Interviewer: We start with an antibody Fv against a DUF7768 domain-containing protein from Lachnospiraceae.

The target sequence is: MKKVFISSPFRGDVECNTEKARGYSRAAYEEGCIPIAPHLLFPQFLNEDEEKERAAGIAMGLELMLDCDEVWVFGTATEGMEQEIRFAVEHGKHLWFKELPEGGAEL

The starting design is: VH: QVQLVQSGAEVKKPGASVKVSCKAFGYNFLRSSIHWVRQAPGQGLEWVGWILPLLGITRYAQKFQGRVTMTRDTSISTAYMELSRLRSDDTAVYYCARGADGLIMGPFHYWGQGTMVTVSS VL: DIQMTQSPSSVSASVGDRVTIACQASQSISNYLNWYQQRPGKAPQLLIYKATSLQSGVPSRFSGSGSGTDFTLTINSLQPEDFATYYCQQFYSKRYTFGGGTKLEIK

Folding the sequences together gives this model.
């Protein structure tokens, strides 16, 4: 079963972006993949406002990406997503720019 | 509705350079890579490289490393491939291609019409 | 670079025949393989992606199979429009490669 890294916005409207990320992760499940969404996991116990903890979350996310087969990019790329895209290309990961569902709604 | 339109045929002498353009229509240019594929007369397909317009990141086939440069202008949704130090065996049709529905590293569903580059003395 | 070896280089067949075209990779490429059809004087057209997935609008008489190193394109009940050259293409590695092509000719 392929592992796919979910790259999508988090900062800004965190509640809206988190709900969208759940939908993107659901889409990967429906395609028979294992979704890896660090921005659904690490904020549960790391403080985004603490620079050391934000840096740790980013580093741990990129470590998880190394074990993924593909990277799926949703929405408009943010600075954090651009970092993920550069890392994916550098490490030979297959990138897929995924279309948002019709109307942009999830679940 | 997706369309890739390439610049016209070129005739060049050995040692010159050529720059082929590929203008994209009908999709968000930033959301997919543009690949370049060539085909010499009577020969098969040969991948030249790709560019990701969002970040300007490129990757070239080893054979073309050092002779090819791929660029883009996001304001006019246009990708470019420049091949330098041309040789007669660079004579080919050069295609640009885009992946299906935002796929970057995937299949080439949308193809330009091709640009014939002839290198002769 | 990963070498892709197609066989046969050409095949003669009649309308209604079943034709099988093989593609072999020099190393495992999982399912990261595409099949293209090219008619004379035209740009290639995608038939099959990810080894087995039929591109939208492609007739069901086309099918792809295989994984790892050995892949097959099958055309059941050839039609006049199927006489063309067929290419496999790997997109597993950082640098893509095509097979040498198989020309399907009218007998």
């Amino acid at each position: 079963m392929k592992k796919v890294f979910i790259s999508s916005p988090f900062r800004g409207d965190v509640e809206c972006n988190t709900e969208k990320a759940r939908g993107y992760s659901r889409a990967a499940y429906e395609e028979g993949c294992i979704p890896i969404a660090p921005h659904l996991l690490f904020p549960q116990f790391l403080n985004e406002d603490e620079e050391k903890e934000r840096a740790a979350g980013i580093a741990m996310g990129l470590e998880l990406m190394l074990d993924c087969d593909e990277v799926w990019v949703f929405g408009t790329a943010t600075e954090g997503m651009e970092q993920e895209i550069r890392f994916a290309v550098e490490h030979g990961k297959h990138l897929w720019f995924k279309e948002l569902p019709e109307g942009g709604a999830e679940l | 509705q997706v369309q890739l339109v390439q610049s016209g045929a070129e005739v060049k002498k050995p040692g010159a350079s050529v720059k082929v353009s590929c203008k994209a229509f009908g999709y968000n240019f930033l959301r997919s890579s543009i690949h370049w594929v060539r085909q010499a007369p009577g020969q098969g397909l040969e991948w030249v490289g790709w560019i990701l317009p969002l970040l300007g990141i490129t990757r070239y086939a080893q054979k073309f490393q050092g002779r090819v440069t791929m660029t883009r202008d996001t304001s006019i949704s246009t990708a470019y491939m420049e091949l330098s130090r041309l040789r007669s065996d660079d004579t080919a049709v050069y295609y640009c291609a885009r992946g299906a529905d935002g796929l970057i590293m995937g299949p080439f569903h949308y193809w330009g019409q091709g640009t014939m580059v002839t290198v002769s003395s | 670079d990963i070498q892709m070896t197609q066989s046969p280089s050409s095949v003669s067949a009649s309308v209604g025949d079943r034709v099988t075209i093989a593609c072999q990779a020099s190393q495992s490429i999982s399912n990261y393989l595409n099949w293209y059809q090219q008619r004379p004087g035209k740009a290639p057209q995608l038939l099959i992606y990810k080894a087995t997935s039929l591109q939208s609008g492609v007739p069901s008489r086309f099918s792809g199979s295989g994984s790892g190193t050995d892949f097959t394109l099958t055309i059941n009940s050839l039609q006049p429009e199927d006489f063309a050259t067929y290419y496999c293409q790997q997109f597993y590695s950082k640098r893509y490669t095509f097979g040498g092509g198989t020309k399907l000719e009218i007998k």

How does it sit?

Designer: Numbering each chain sequentially, heavy-chain CDR-H2 rests against a target helix bearing Glu82, Ile85, Arg86 and Val89. CDR-H3 follows the target strand from Leu95 to Phe97, and the light chain meets the target's loop around His94. These structures, like every shift in binding we discuss, are computed, not measured.

Interviewer: Round one pairs heavy-chain I104V with light-chain K94Q. What happens?

Designer: The calculation favors the pair, which becomes the current lead. Valine keeps target Phe97 but loses Leu95. In CDR-L3, glutamine trades lysine's hydrogen bond to the target's Glu90 backbone for bonds to the Val89 and Lys93 backbones. Its amide may suit that helix end, though neither change is isolated.

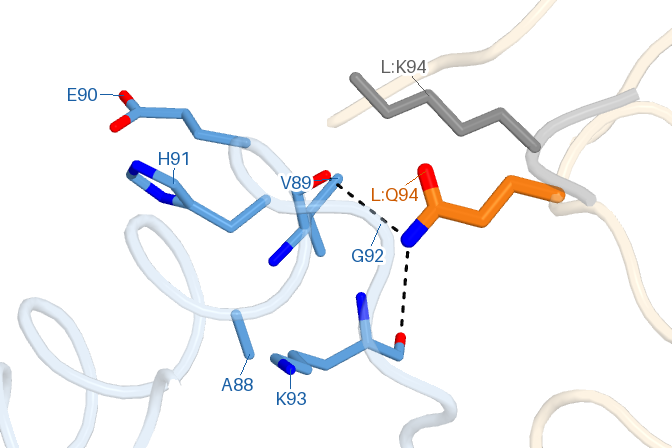
Light-chain K94Q near target Val89, Glu90 and Lys93, with the old side chain gray, the new orange and target residues blue. Throughout, dashed lines are the polar contacts of just the one model drawn; the text counts only contacts that most of the models share.

Interviewer: And heavy-chain L103E?

Designer: It is predicted to bind more tightly, and stays. Glutamate leans against target Trp96 just as leucine does, while heavy-chain Arg31 gains a salt bridge to target Glu99. The local contacts leave the gain unexplained.

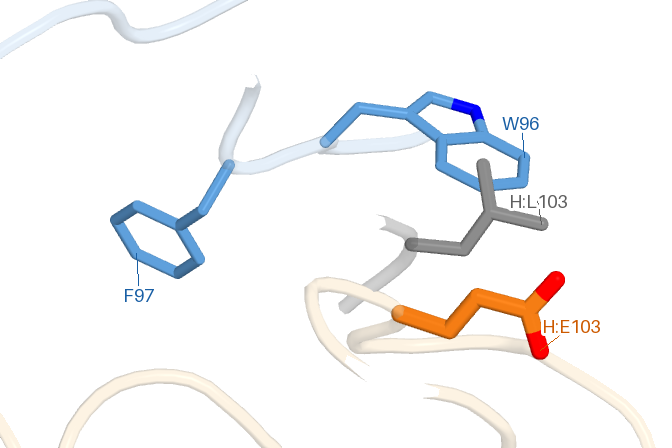
Heavy-chain L103E beside target Trp96 and Phe97.

Interviewer: What about heavy-chain R59W and V104L with light-chain F91Y?

Designer: They come out behind in the prediction and are dropped. Leucine gains a backbone hydrogen bond with target Leu95, but tryptophan loses arginine's bond to the target's Val89 backbone, and tyrosine only grazes target His94, where phenylalanine sits snugly. Either loss could matter.

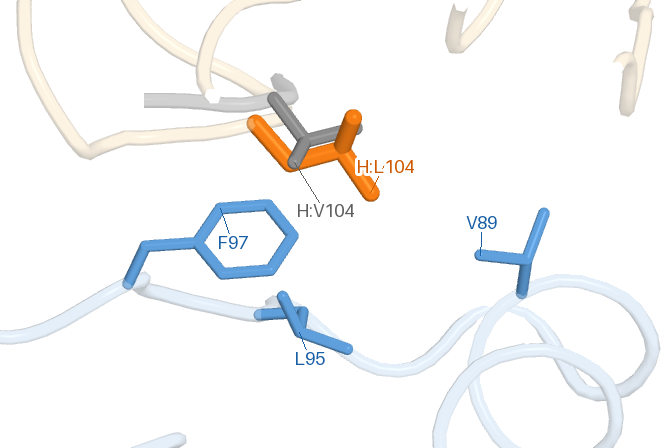
Heavy-chain V104L with target Val89, Leu95 and Phe97.

Interviewer: Round four brings heavy-chain L55I, V104I and M105P.

Designer: This set comes out ahead in the prediction and becomes the current lead. Ile55 keeps leucine's helix contacts and adds a hydrogen bond from its backbone to target Arg86. Ile104 gives up target Phe97 but pairs backbones with Leu95. Pro105, like methionine, touches target His94, which heavy-chain Glu103 now hydrogen-bonds. Proline and beta-branched residues restrict backbone motion, so together they may steady these loops.

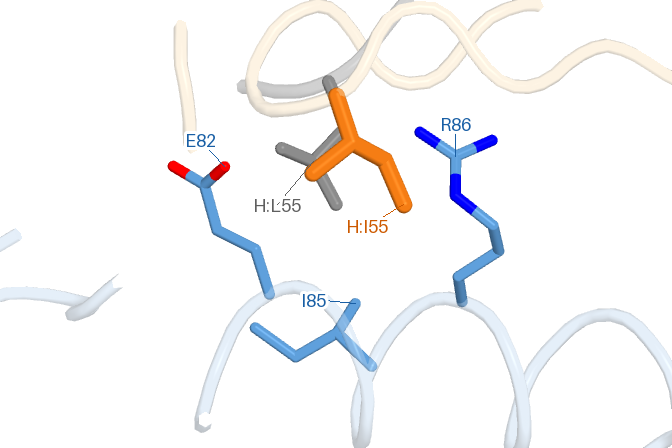
Heavy-chain L55I against target Glu82, Ile85 and Arg86.

Interviewer: How do heavy-chain N28S and W50R fare with light-chain K50Q?

Designer: The calculation strongly disfavors them, so the current lead stands. Tryptophan covers target Val89, whereas arginine only brushes it, and heavy-chain Arg59 loses its bond there. Position 28 makes no lasting contact, and glutamine forfeits only a faint touch on target Trp96. Replacing an aromatic face with a charge beside valine is my main suspect.

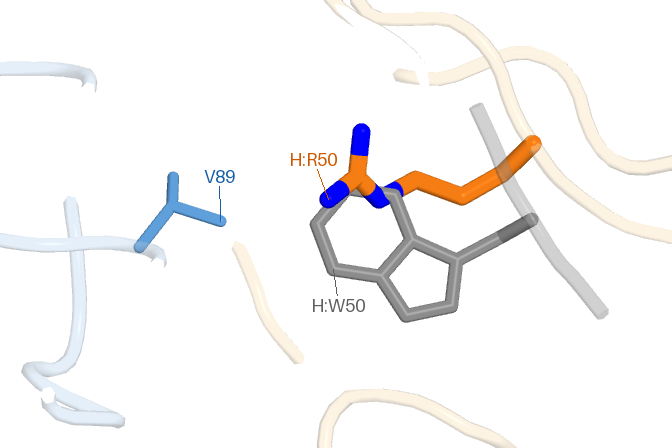
Heavy-chain W50R beside target Val89.

Interviewer: What does heavy-chain E103L do?

Designer: It is predicted to bind more weakly, so glutamate stays. Leucine still meets target Trp96 but loses the contact and hydrogen bond with His94. That suggests this position benefits from a polar tip.

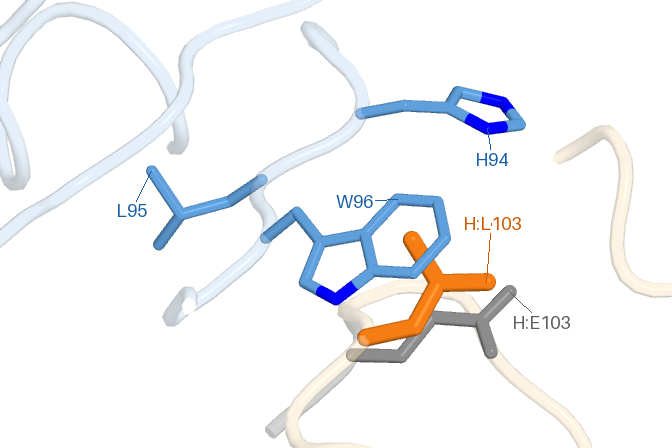
Heavy-chain E103L with target His94, Leu95 and Trp96.

Interviewer: Round seven combines heavy-chain I55M, G102M and P105N.

Designer: It falls far behind in the prediction and is discarded. Met55 loses the backbone bond to target Arg86. Met102 keeps glycine's backbone pairing and adds contact with target Phe97 and Glu99. Asn105 still touches target His94, but heavy-chain Glu103 lets go of it. The added contacts apparently cannot offset the losses, though no single change can be blamed.

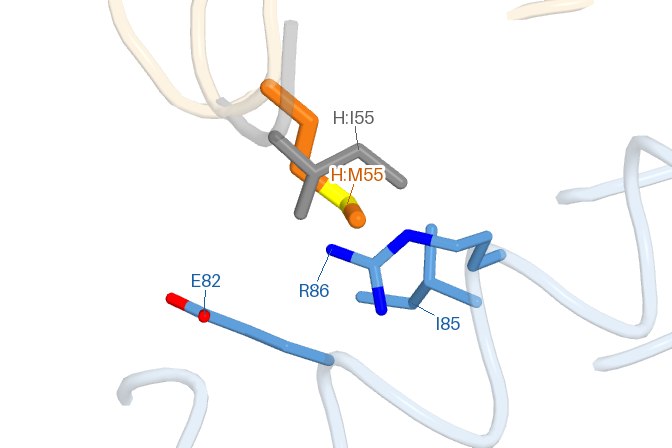
Heavy-chain I55M against target Glu82, Ile85 and Arg86.

Interviewer: And heavy-chain N28T?

Designer: Predicted binding is about the same, and asparagine is retained. Neither residue at this CDR-H1 position engages the target consistently.

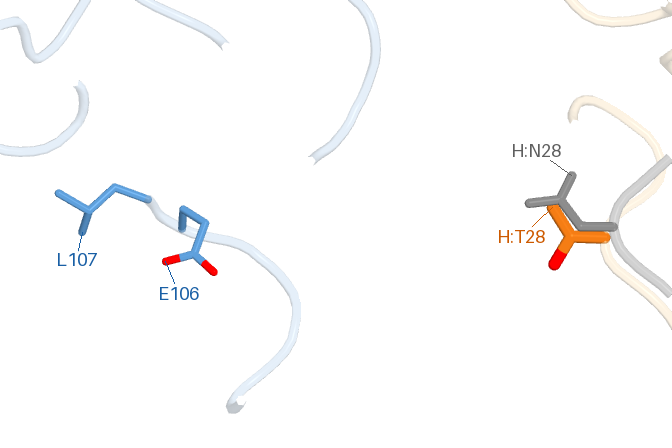
Heavy-chain N28T with target Glu106 and Leu107.

Interviewer: What about heavy-chain L30T, I34L and G99E?

Designer: The calculation favors them, and all are carried forward. None of these CDR-H1 and CDR-H3 positions holds the target, before or after. Heavy-chain Arg31 gains a hydrogen bond to the target's Lys98 backbone, while heavy-chain Ile57 leaves target Arg86. The benefit may be indirect, through loop shape.

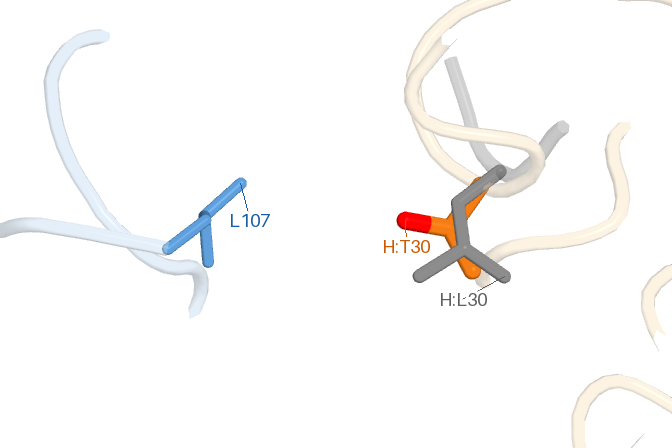
Heavy-chain L30T with target Leu107.

Interviewer: Round ten is heavy-chain E103D.

Designer: Weaker binding is predicted, so it is dropped. Aspartate keeps the charge but is one carbon shorter, and loses both target His94 and Trp96. Charge without reach seems insufficient.

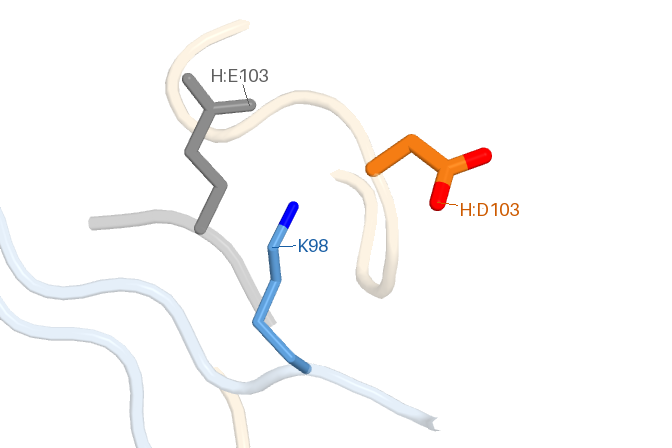
Heavy-chain E103D near target Lys98, with the old binder laid onto the new pose.

Interviewer: How about heavy-chain I104K?

Designer: It is disfavored by the calculation, and isoleucine stays. Lysine loses the packing and backbone pairing with target Leu95. The pose shifts, and hydrogen bonds to target Arg86 and His94 disappear. A charge probably fits poorly against this hydrophobic stretch of strand.

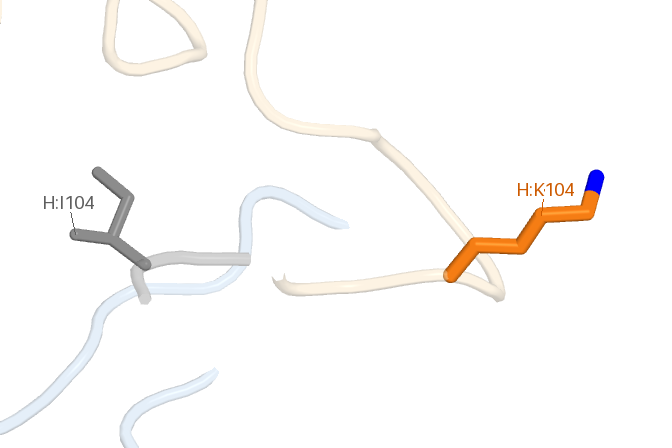
Heavy-chain I104K, with the old binder laid onto the new pose and no target residue near enough to draw.

Interviewer: And heavy-chain F108L?

Designer: It comes out ahead in the prediction and joins the current lead. Neither side chain at this CDR-H3 position keeps contact with the target, so the interface offers no explanation.

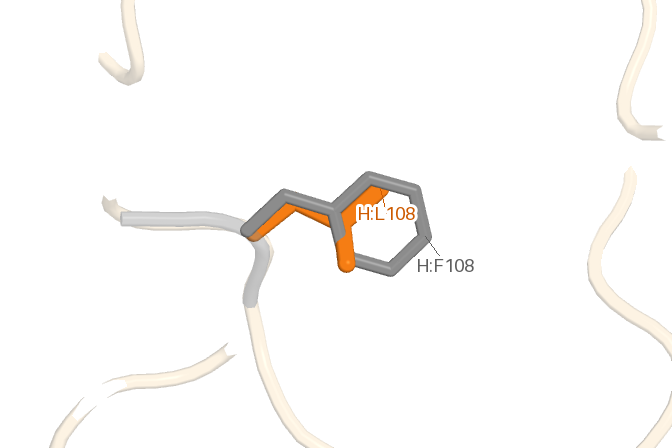
Heavy-chain F108L, with no target residue near enough to draw.

Interviewer: Round thirteen pairs heavy-chain L54N with light-chain Q94G.

Designer: The pair is predicted to bind much more weakly and is set aside. Leucine spans target Ala77 and Phe97, while the polar asparagine keeps only Phe97. Glycine removes glutamine's contact and hydrogen bond with target Val89. Both losses plausibly contribute.

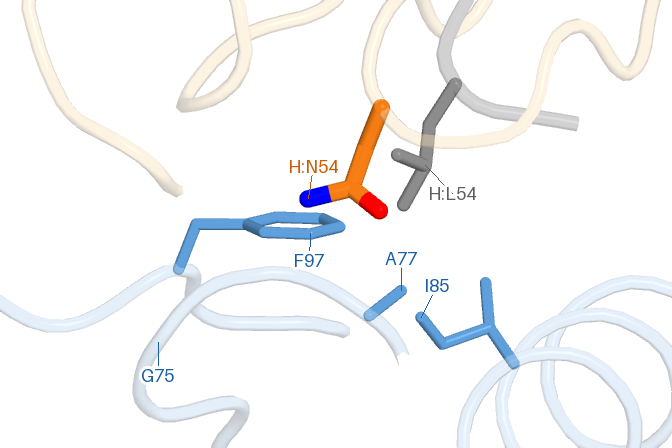
Heavy-chain L54N among target Gly75, Ala77, Ile85 and Phe97.

Interviewer: What of heavy-chain I55L, E103L and P105G?

Designer: They are strongly disfavored by the calculation, leaving the current lead in place. Leu55 loses the backbone bond to target Arg86. Leu103 and Gly105 lose the hydrogen bonds that glutamate and the proline backbone now make to target His94. Light-chain backbones bond to that histidine instead, apparently without compensating. Glycine may also loosen the loop.

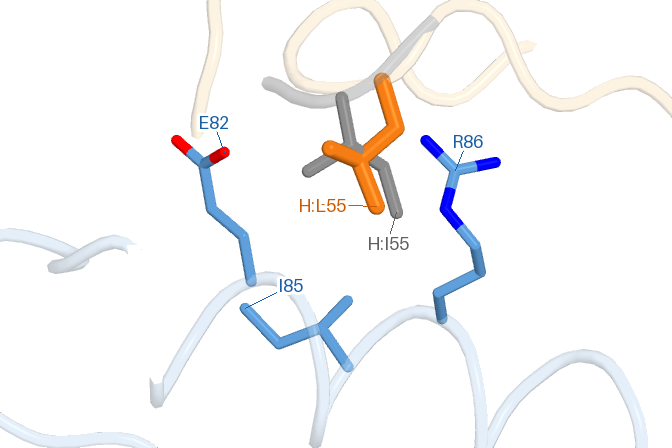
Heavy-chain I55L against target Glu82, Ile85 and Arg86.

Interviewer: And heavy-chain I55Y?

Designer: It comes out behind in the prediction and is not kept. Tyrosine retains the backbone bond to target Arg86, reaches Ala77 and hydrogen-bonds to the Thr78 backbone, but no longer nestles against Arg86. The compact isoleucine may simply fit the helix better.

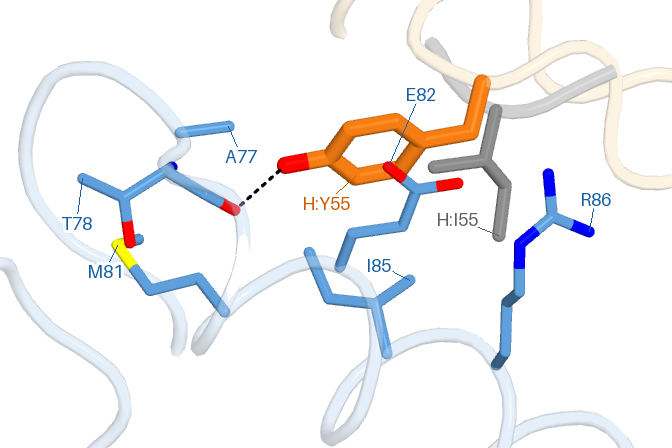
Heavy-chain I55Y among target Ala77, Thr78, Glu82, Ile85 and Arg86.

Interviewer: Which design is best overall?

Designer: The one from round twelve, predicted to bind far more tightly than the start. It carries heavy-chain L30T, I34L, L55I, G99E, L103E, M105P and F108L, plus light-chain K94Q.

Its sequence is: VH: QVQLVQSGAEVKKPGASVKVSCKAFGYNFTRSSLHWVRQAPGQGLEWVGWILPLIGITRYAQKFQGRVTMTRDTSISTAYMELSRLRSDDTAVYYCAREADGEIPGPLHYWGQGTMVTVSS VL: DIQMTQSPSSVSASVGDRVTIACQASQSISNYLNWYQQRPGKAPQLLIYKATSLQSGVPSRFSGSGSGTDFTLTINSLQPEDFATYYCQQFYSQRYTFGGGTKLEIK

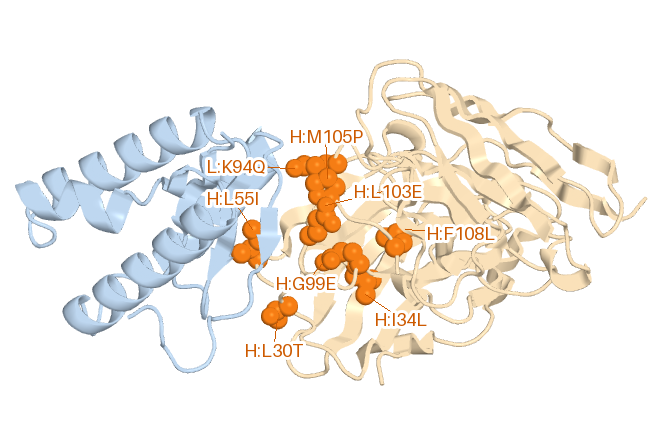
The final complex, with the target pale blue, the binder pale orange and side chains that differ from the start as orange spheres.

Interviewer: So what does this target want from a binder?

Designer: Along the target helix, the predictions favor compact, branched heavy-chain Ile55, with target Val89 surrounded by aromatic heavy-chain Trp50 and the hydrogen-bond donors heavy-chain Arg59 and light-chain Gln94. Along the strand, they favor backbone pairing through heavy-chain Gly102 and Ile104, and hydrophobic cover for target Phe97, including heavy-chain Leu54. At target His94, they favor the long, polar heavy-chain Glu103 alongside rigid heavy-chain Pro105.

In the heavy chain, single changes argue against tyrosine at 55, leucine or aspartate at 103, and lysine at 104. Grouped changes suggest, less certainly, that a binder should avoid uncovering target Val89 or making CDR-H3 more flexible.